Researcher: The target is the IFT25 protein: MFPQEFIIGFPKCVKISKVAIQCYLVRTLRIERSVSKDPVGFQQCIEKDLQHTEGHLQMEEFPLPDFQATYLRFIIKSGFDHFVSVHRVMAEGTAENT

The starting nanobody, numbered sequentially along its chain, is: EVQLVESGGGVVQPGGSLRLSCAASGFTFSDYYMSWVRQAPGKGPEWVSSIQANPIIKLYADSVKGRFTISRDNSKNTLYLQMNSLRPEDTALYYCARDRDGGGNDWYDVSSQGTLVTVSS

This is the structural model for those sequences.
């Protein structure tokens, strides 16, 4: 059933530089961010239609130019089948010392 | 008992590279943020970088962004720091730490003794 979503949180507000996902059968993926201390007030960063090749994982990297976030929300809006899978999620960025 | 043992320090010219390693034992390595911290002569400790295993989160201080890469190998209980484009101001004692809160906080509950990195021409 779509949409499907999940949220990842950071220990503090960070400046994101890159997000990556390893998944299967995902068609339309949206990434949103929040700078709130609670997982609310999300704003869209990117939405992309992914390619699918039978038998191959989808390996997607998204350069996010210095977006601040305390939370990222991943929204799978549609898939190439009735269900999808997410195998790995990665985020990279900078944070203030102290 | 919890132990962290680092290696890989040395003397290198400006622009050079070094790779630090930190071997962990006595705890479930994959459950923790792991951090690199450095202390220059006569200065206080400075957080450099942290990494979480799941989801994978890599965080860097602005001073090292784009030059240093943190990584970990949970099957070997080992933390790494690849340091490229080294500058004289990177000269410091580098140590690894188990980071209770993650993300550059000063709350480390276990740390290693340190390996010296010297960048000079």

Modeller: All structures and effects on binding discussed here are computed, and none has been tested by experiment.

Researcher: What does P55L, in the binder's CDR2 loop, do?

Modeller: It is strongly disfavored by the calculation. P55 rests against target I8, whereas the leucine variant cannot be placed reliably on the target. Proline restricts the backbone, so it may hold the loop in a shape that fits. The starting design stays the parent.

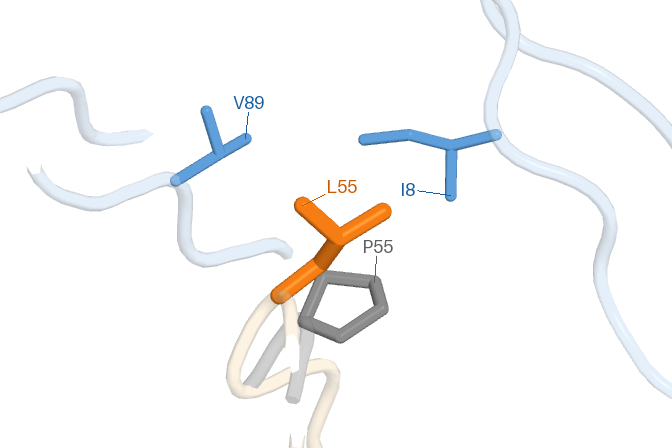
P55L beside target I8 and V89, with the old side chain gray, the new one orange and target residues blue. Dashes in these pictures mark polar contacts in a single prediction; the description keeps to bonds found in a majority of the models.

Researcher: How about Y33F in CDR1 with N105E in CDR3?

Modeller: The prediction is essentially unchanged. The ring at 33 eases away from target P11, and position 105, previously without a steady partner, just brushes target K12. Binder D62 loses its salt bridge to target K15. The parent is kept.

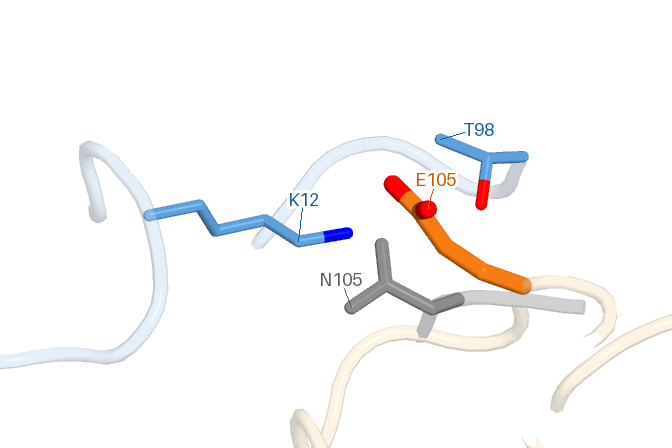
N105E with target K12 and T98.

Researcher: And I56M with I57S, in CDR2?

Modeller: That pair comes out far behind in the prediction. In the parent, I56 lies against target R88 and M90 and forms backbone hydrogen bonds with V89 and A91, while I57 meets target F10. The variant has no dependable bound arrangement. Serine may give up nonpolar contact with F10, but either mutation could be responsible.

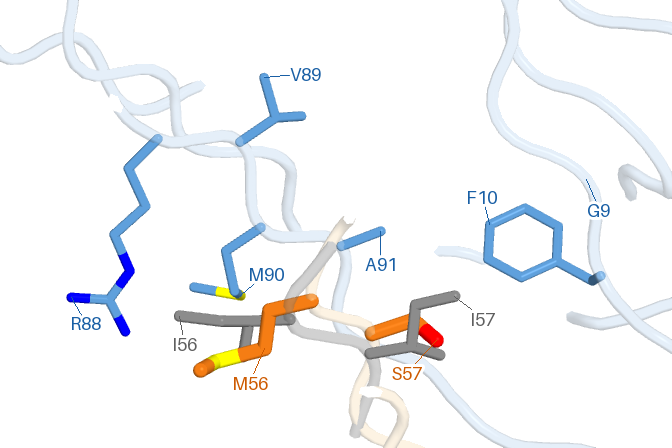
I56M and I57S with target G9, F10 and R88 through A91.

Researcher: What does Y33F do alone?

Modeller: It comes out about level with the parent and is not retained. Phenylalanine sits against target P11 as tyrosine does, suggesting that the ring supplies this contact and the hydroxyl adds little.

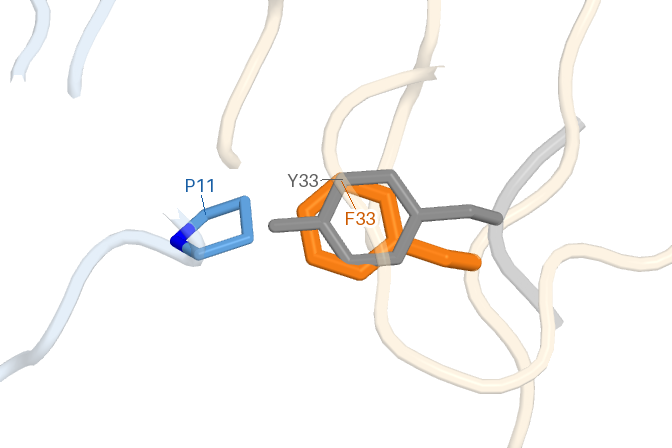
Y33F beside target P11.

Researcher: What follows from P55N with G102N in CDR3?

Modeller: The modelled interaction gets much weaker, and no trustworthy complex emerges. In the parent, P55 contacts target I8, while G102 only grazes target P11. Losing proline is a plausible cause, given P55L, although replacing a flexible glycine could also matter.

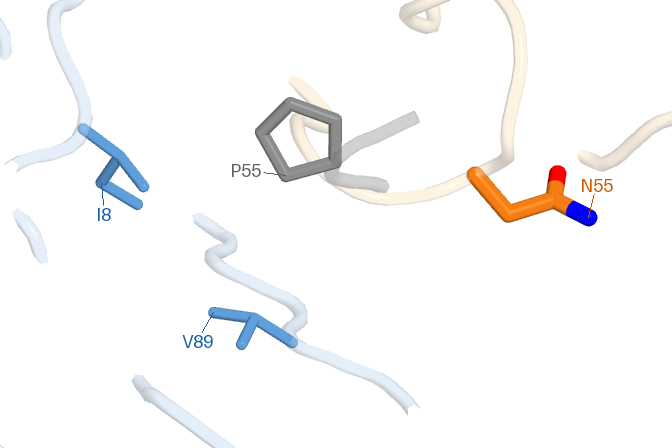
P55N laid onto the parent's pose, with target I8 and V89.

Researcher: And D101S, also in CDR3?

Modeller: The calculation shows no real preference, so the parent stays. Both side chains only skim target P11. Binder G104 gains a backbone hydrogen bond to target K12 while Y33 loses its packing against P11, and these changes may offset each other.

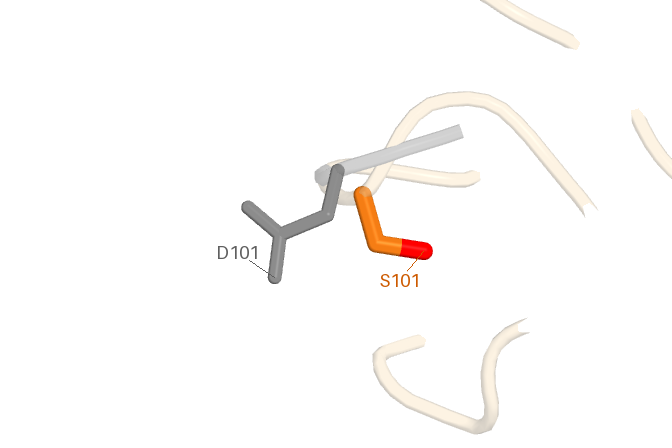
A close-up of D101S.

Researcher: How do K58T and L59Q fare, on the strand leaving CDR2?

Modeller: They underperform badly in silico. K58 pairs its backbone with target A91 and G93 and leans on E92, while L59 covers target V14 and G93. The variant's placement is uncertain. A polar glutamine may suit the nonpolar V14 poorly, but this step does not separate the mutations.

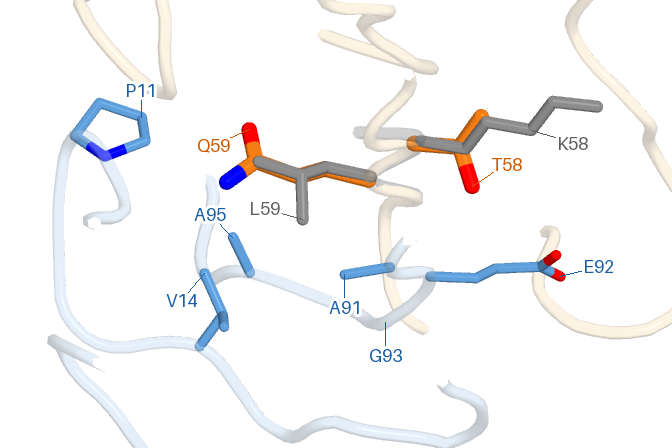
K58T and L59Q laid onto the parent's pose, with target P11, V14, A91, E92, G93 and A95.

Researcher: What about D31G in CDR1 together with P55F?

Modeller: The calculation heavily disfavors them, leaving no reliable complex to inspect. D31 has no lasting target contact in the parent, so suspicion falls more on putting a bulky ring in place of the proline beside target I8.

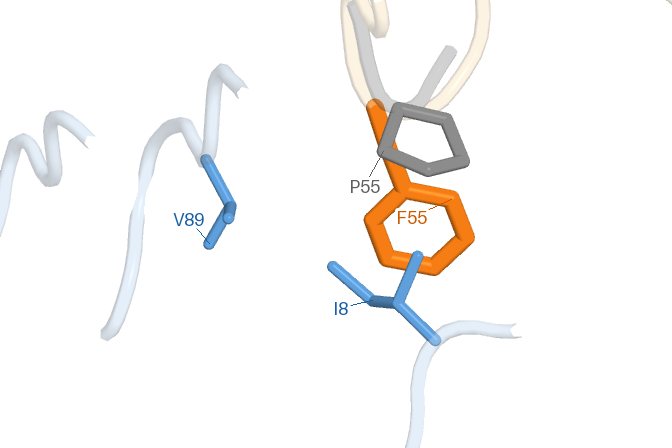
P55F with target I8 and V89.

Researcher: What happens with two tryptophans, Y33W and I56W?

Modeller: The modelled interaction gets stronger, and this variant becomes the parent. W33 still rests on target P11. W56 preserves the backbone bonds to target V89 and A91 and the contact with M90, but no longer packs against R88. A broader ring may cover P11 better, though neither mutation can be credited individually.

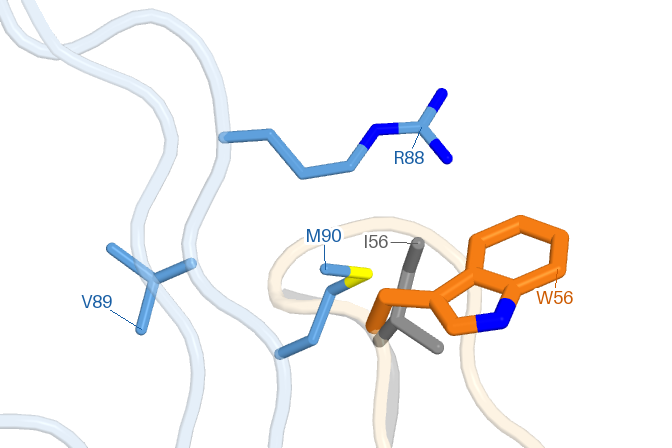
I56W with target R88, V89 and M90.

Researcher: From there, what do W56V and D101Y do?

Modeller: They come out ahead in the prediction, and both are carried forward. V56 keeps the same backbone bonds and packing against target M90. D101 lies against target P11 in the parent, whereas Y101 hardly reaches it, so the contacts do not explain the gain. Valine's preference for extended backbones might help it pair with the target strand, but its effect is not isolated.

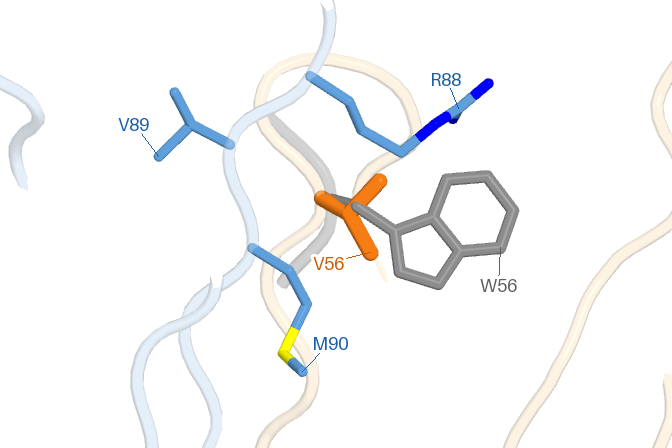
W56V with target R88, V89 and M90.

Researcher: How does L59I compare?

Modeller: It underperforms in silico, so leucine stays. Both isomers contact target P11 and V14, but isoleucine trades G93 for T94 and A95, and binder K65 loses its salt bridge to target D66. Branching closer to the backbone may shift how this segment sits.

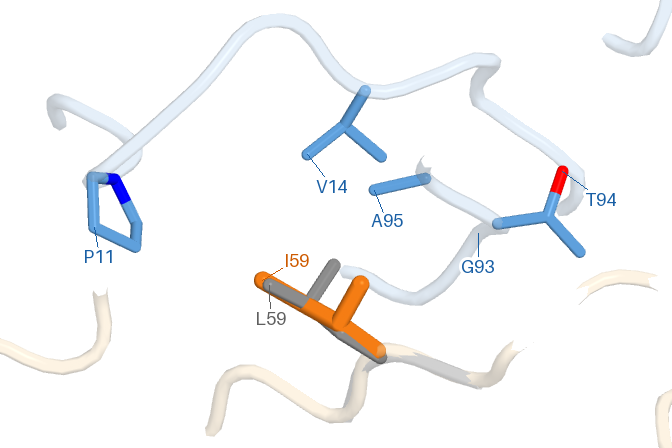
L59I with target P11, V14, G93, T94 and A95.

Researcher: And P55F by itself on this parent?

Modeller: It falls far behind in the prediction. Proline nestles against target I8 and V89, while the phenylalanine variant finds no convincing position. Here the loss belongs to position 55 alone, consistent with a need for proline's compact, constrained ring.

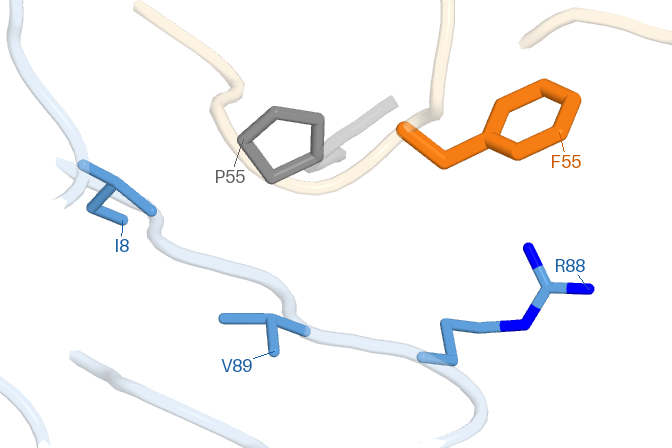
P55F laid onto the parent's pose, with target I8, R88 and V89.

Researcher: What comes of I57Q with G102I?

Modeller: The modelled interaction weakens sharply. The parent's I57 packs against target F10 and G102 lightly touches P11, but the variant's contacts cannot be read with confidence. As with I57S, a polar residue facing phenylalanine may be the problem, though both steps include a second mutation.

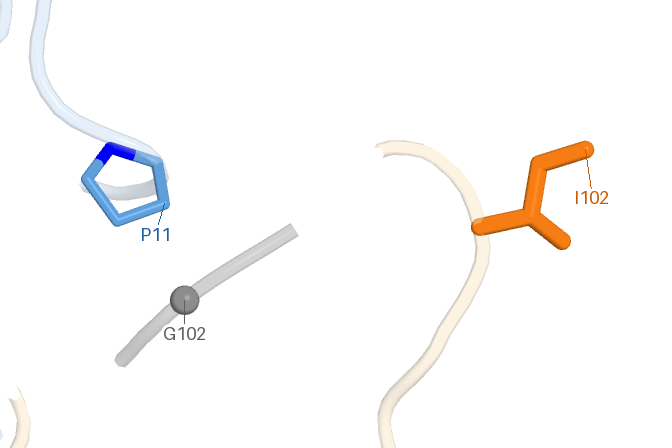
G102I laid onto the parent's pose, with target P11.

Researcher: And P55M with N105Q?

Modeller: This pair is strongly disfavored by the calculation and yields no credible docking. N105 only brushes target P11 and K12 in the parent, so losing proline against I8 and V89 is the likelier cause. Even a flexible nonpolar side chain seems unable to stand in for it.

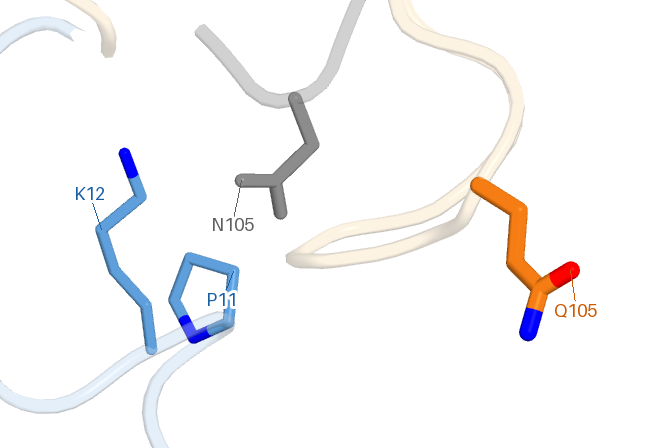
N105Q laid onto the parent's pose, with target P11 and K12.

Researcher: What does Y101G do?

Modeller: It outperforms the parent in silico and replaces it. Tyrosine and glycine both make only glancing contact with target P11, so the contacts offer no explanation. Glycine may let CDR3 adopt a more suitable backbone shape.

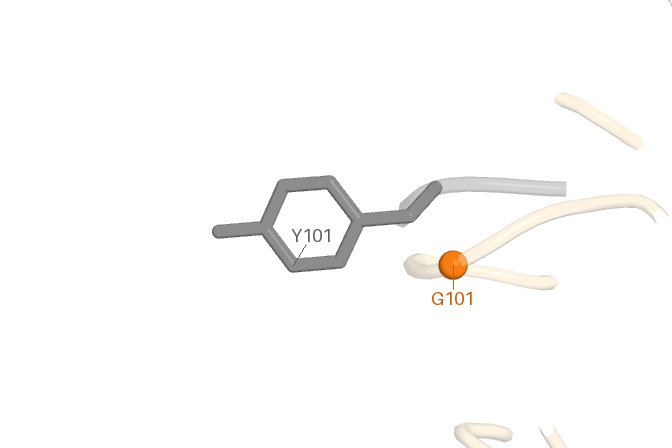
A close-up of Y101G.

Researcher: How about G101N with G104L in that loop?

Modeller: They come out behind in the prediction and are dropped. G104 only skims target K12 and E96 through T98, whereas L104 presses against P11, K12 and A95. However, binder G103 loses its backbone hydrogen bond to K12, and K58 its packing against target E92. Added bulk or reduced flexibility at either position may cost more than the new contacts supply.

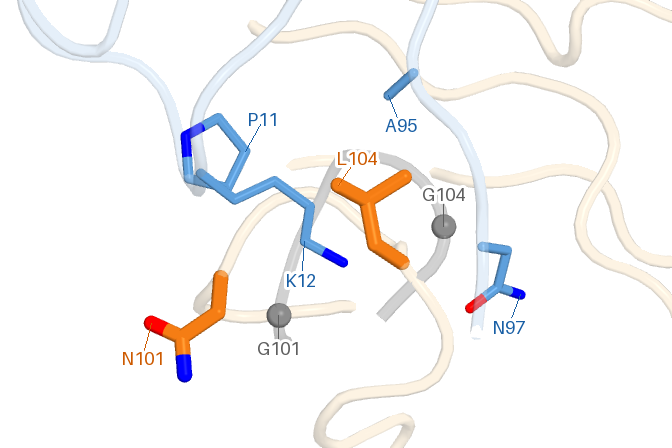
G101N and G104L with target P11, K12, A95 and N97.

Researcher: Which design is best overall?

Modeller: The one carrying Y33W, I56V and D101G relative to the start. It comes out far ahead of the starting design in the prediction, with a confidently modelled interface.

Its sequence is: EVQLVESGGGVVQPGGSLRLSCAASGFTFSDYWMSWVRQAPGKGPEWVSSIQANPVIKLYADSVKGRFTISRDNSKNTLYLQMNSLRPEDTALYYCARDRGGGGNDWYDVSSQGTLVTVSS

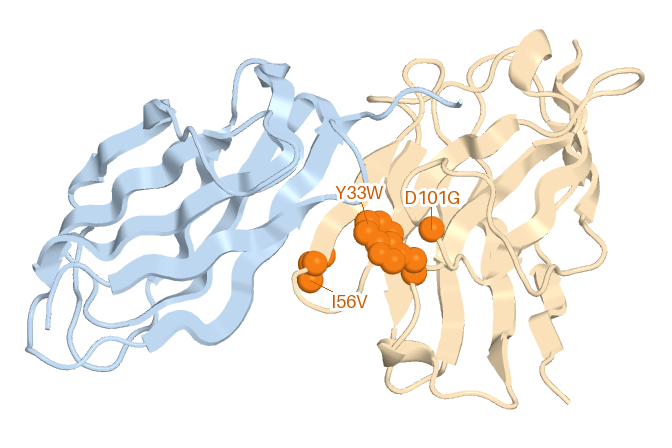
The whole final complex, with the target pale blue, the binder pale orange and side chains that differ from the start as orange spheres.

Researcher: What does this target want from a binder?

Modeller: The predictions favor a binder strand whose V56, K58 and Y60 pair backbone to backbone with target V89, A91, G93 and A95. Nonpolar side chains support it: proline at 55 against target I8 and V89, valine at 56 against M90, isoleucine at 57 against F10, and leucine at 59 against P11 and V14. Position 56 also accommodates tryptophan.

Around that strand, the favored design places an aromatic ring at 33 on target P11 and framework W47 on target A95 and N97. Binder D62 forms a salt bridge with target K15, while G103 and N105 hydrogen-bond to target K12. Glycine is preferred over tyrosine at 101.

The predictions argue most clearly against replacing P55, and also against isoleucine at 59. With less certainty, because those mutations come in pairs, they disfavor polar residues at 57 and 59 and larger residues in place of the CDR3 glycines at 102 and 104.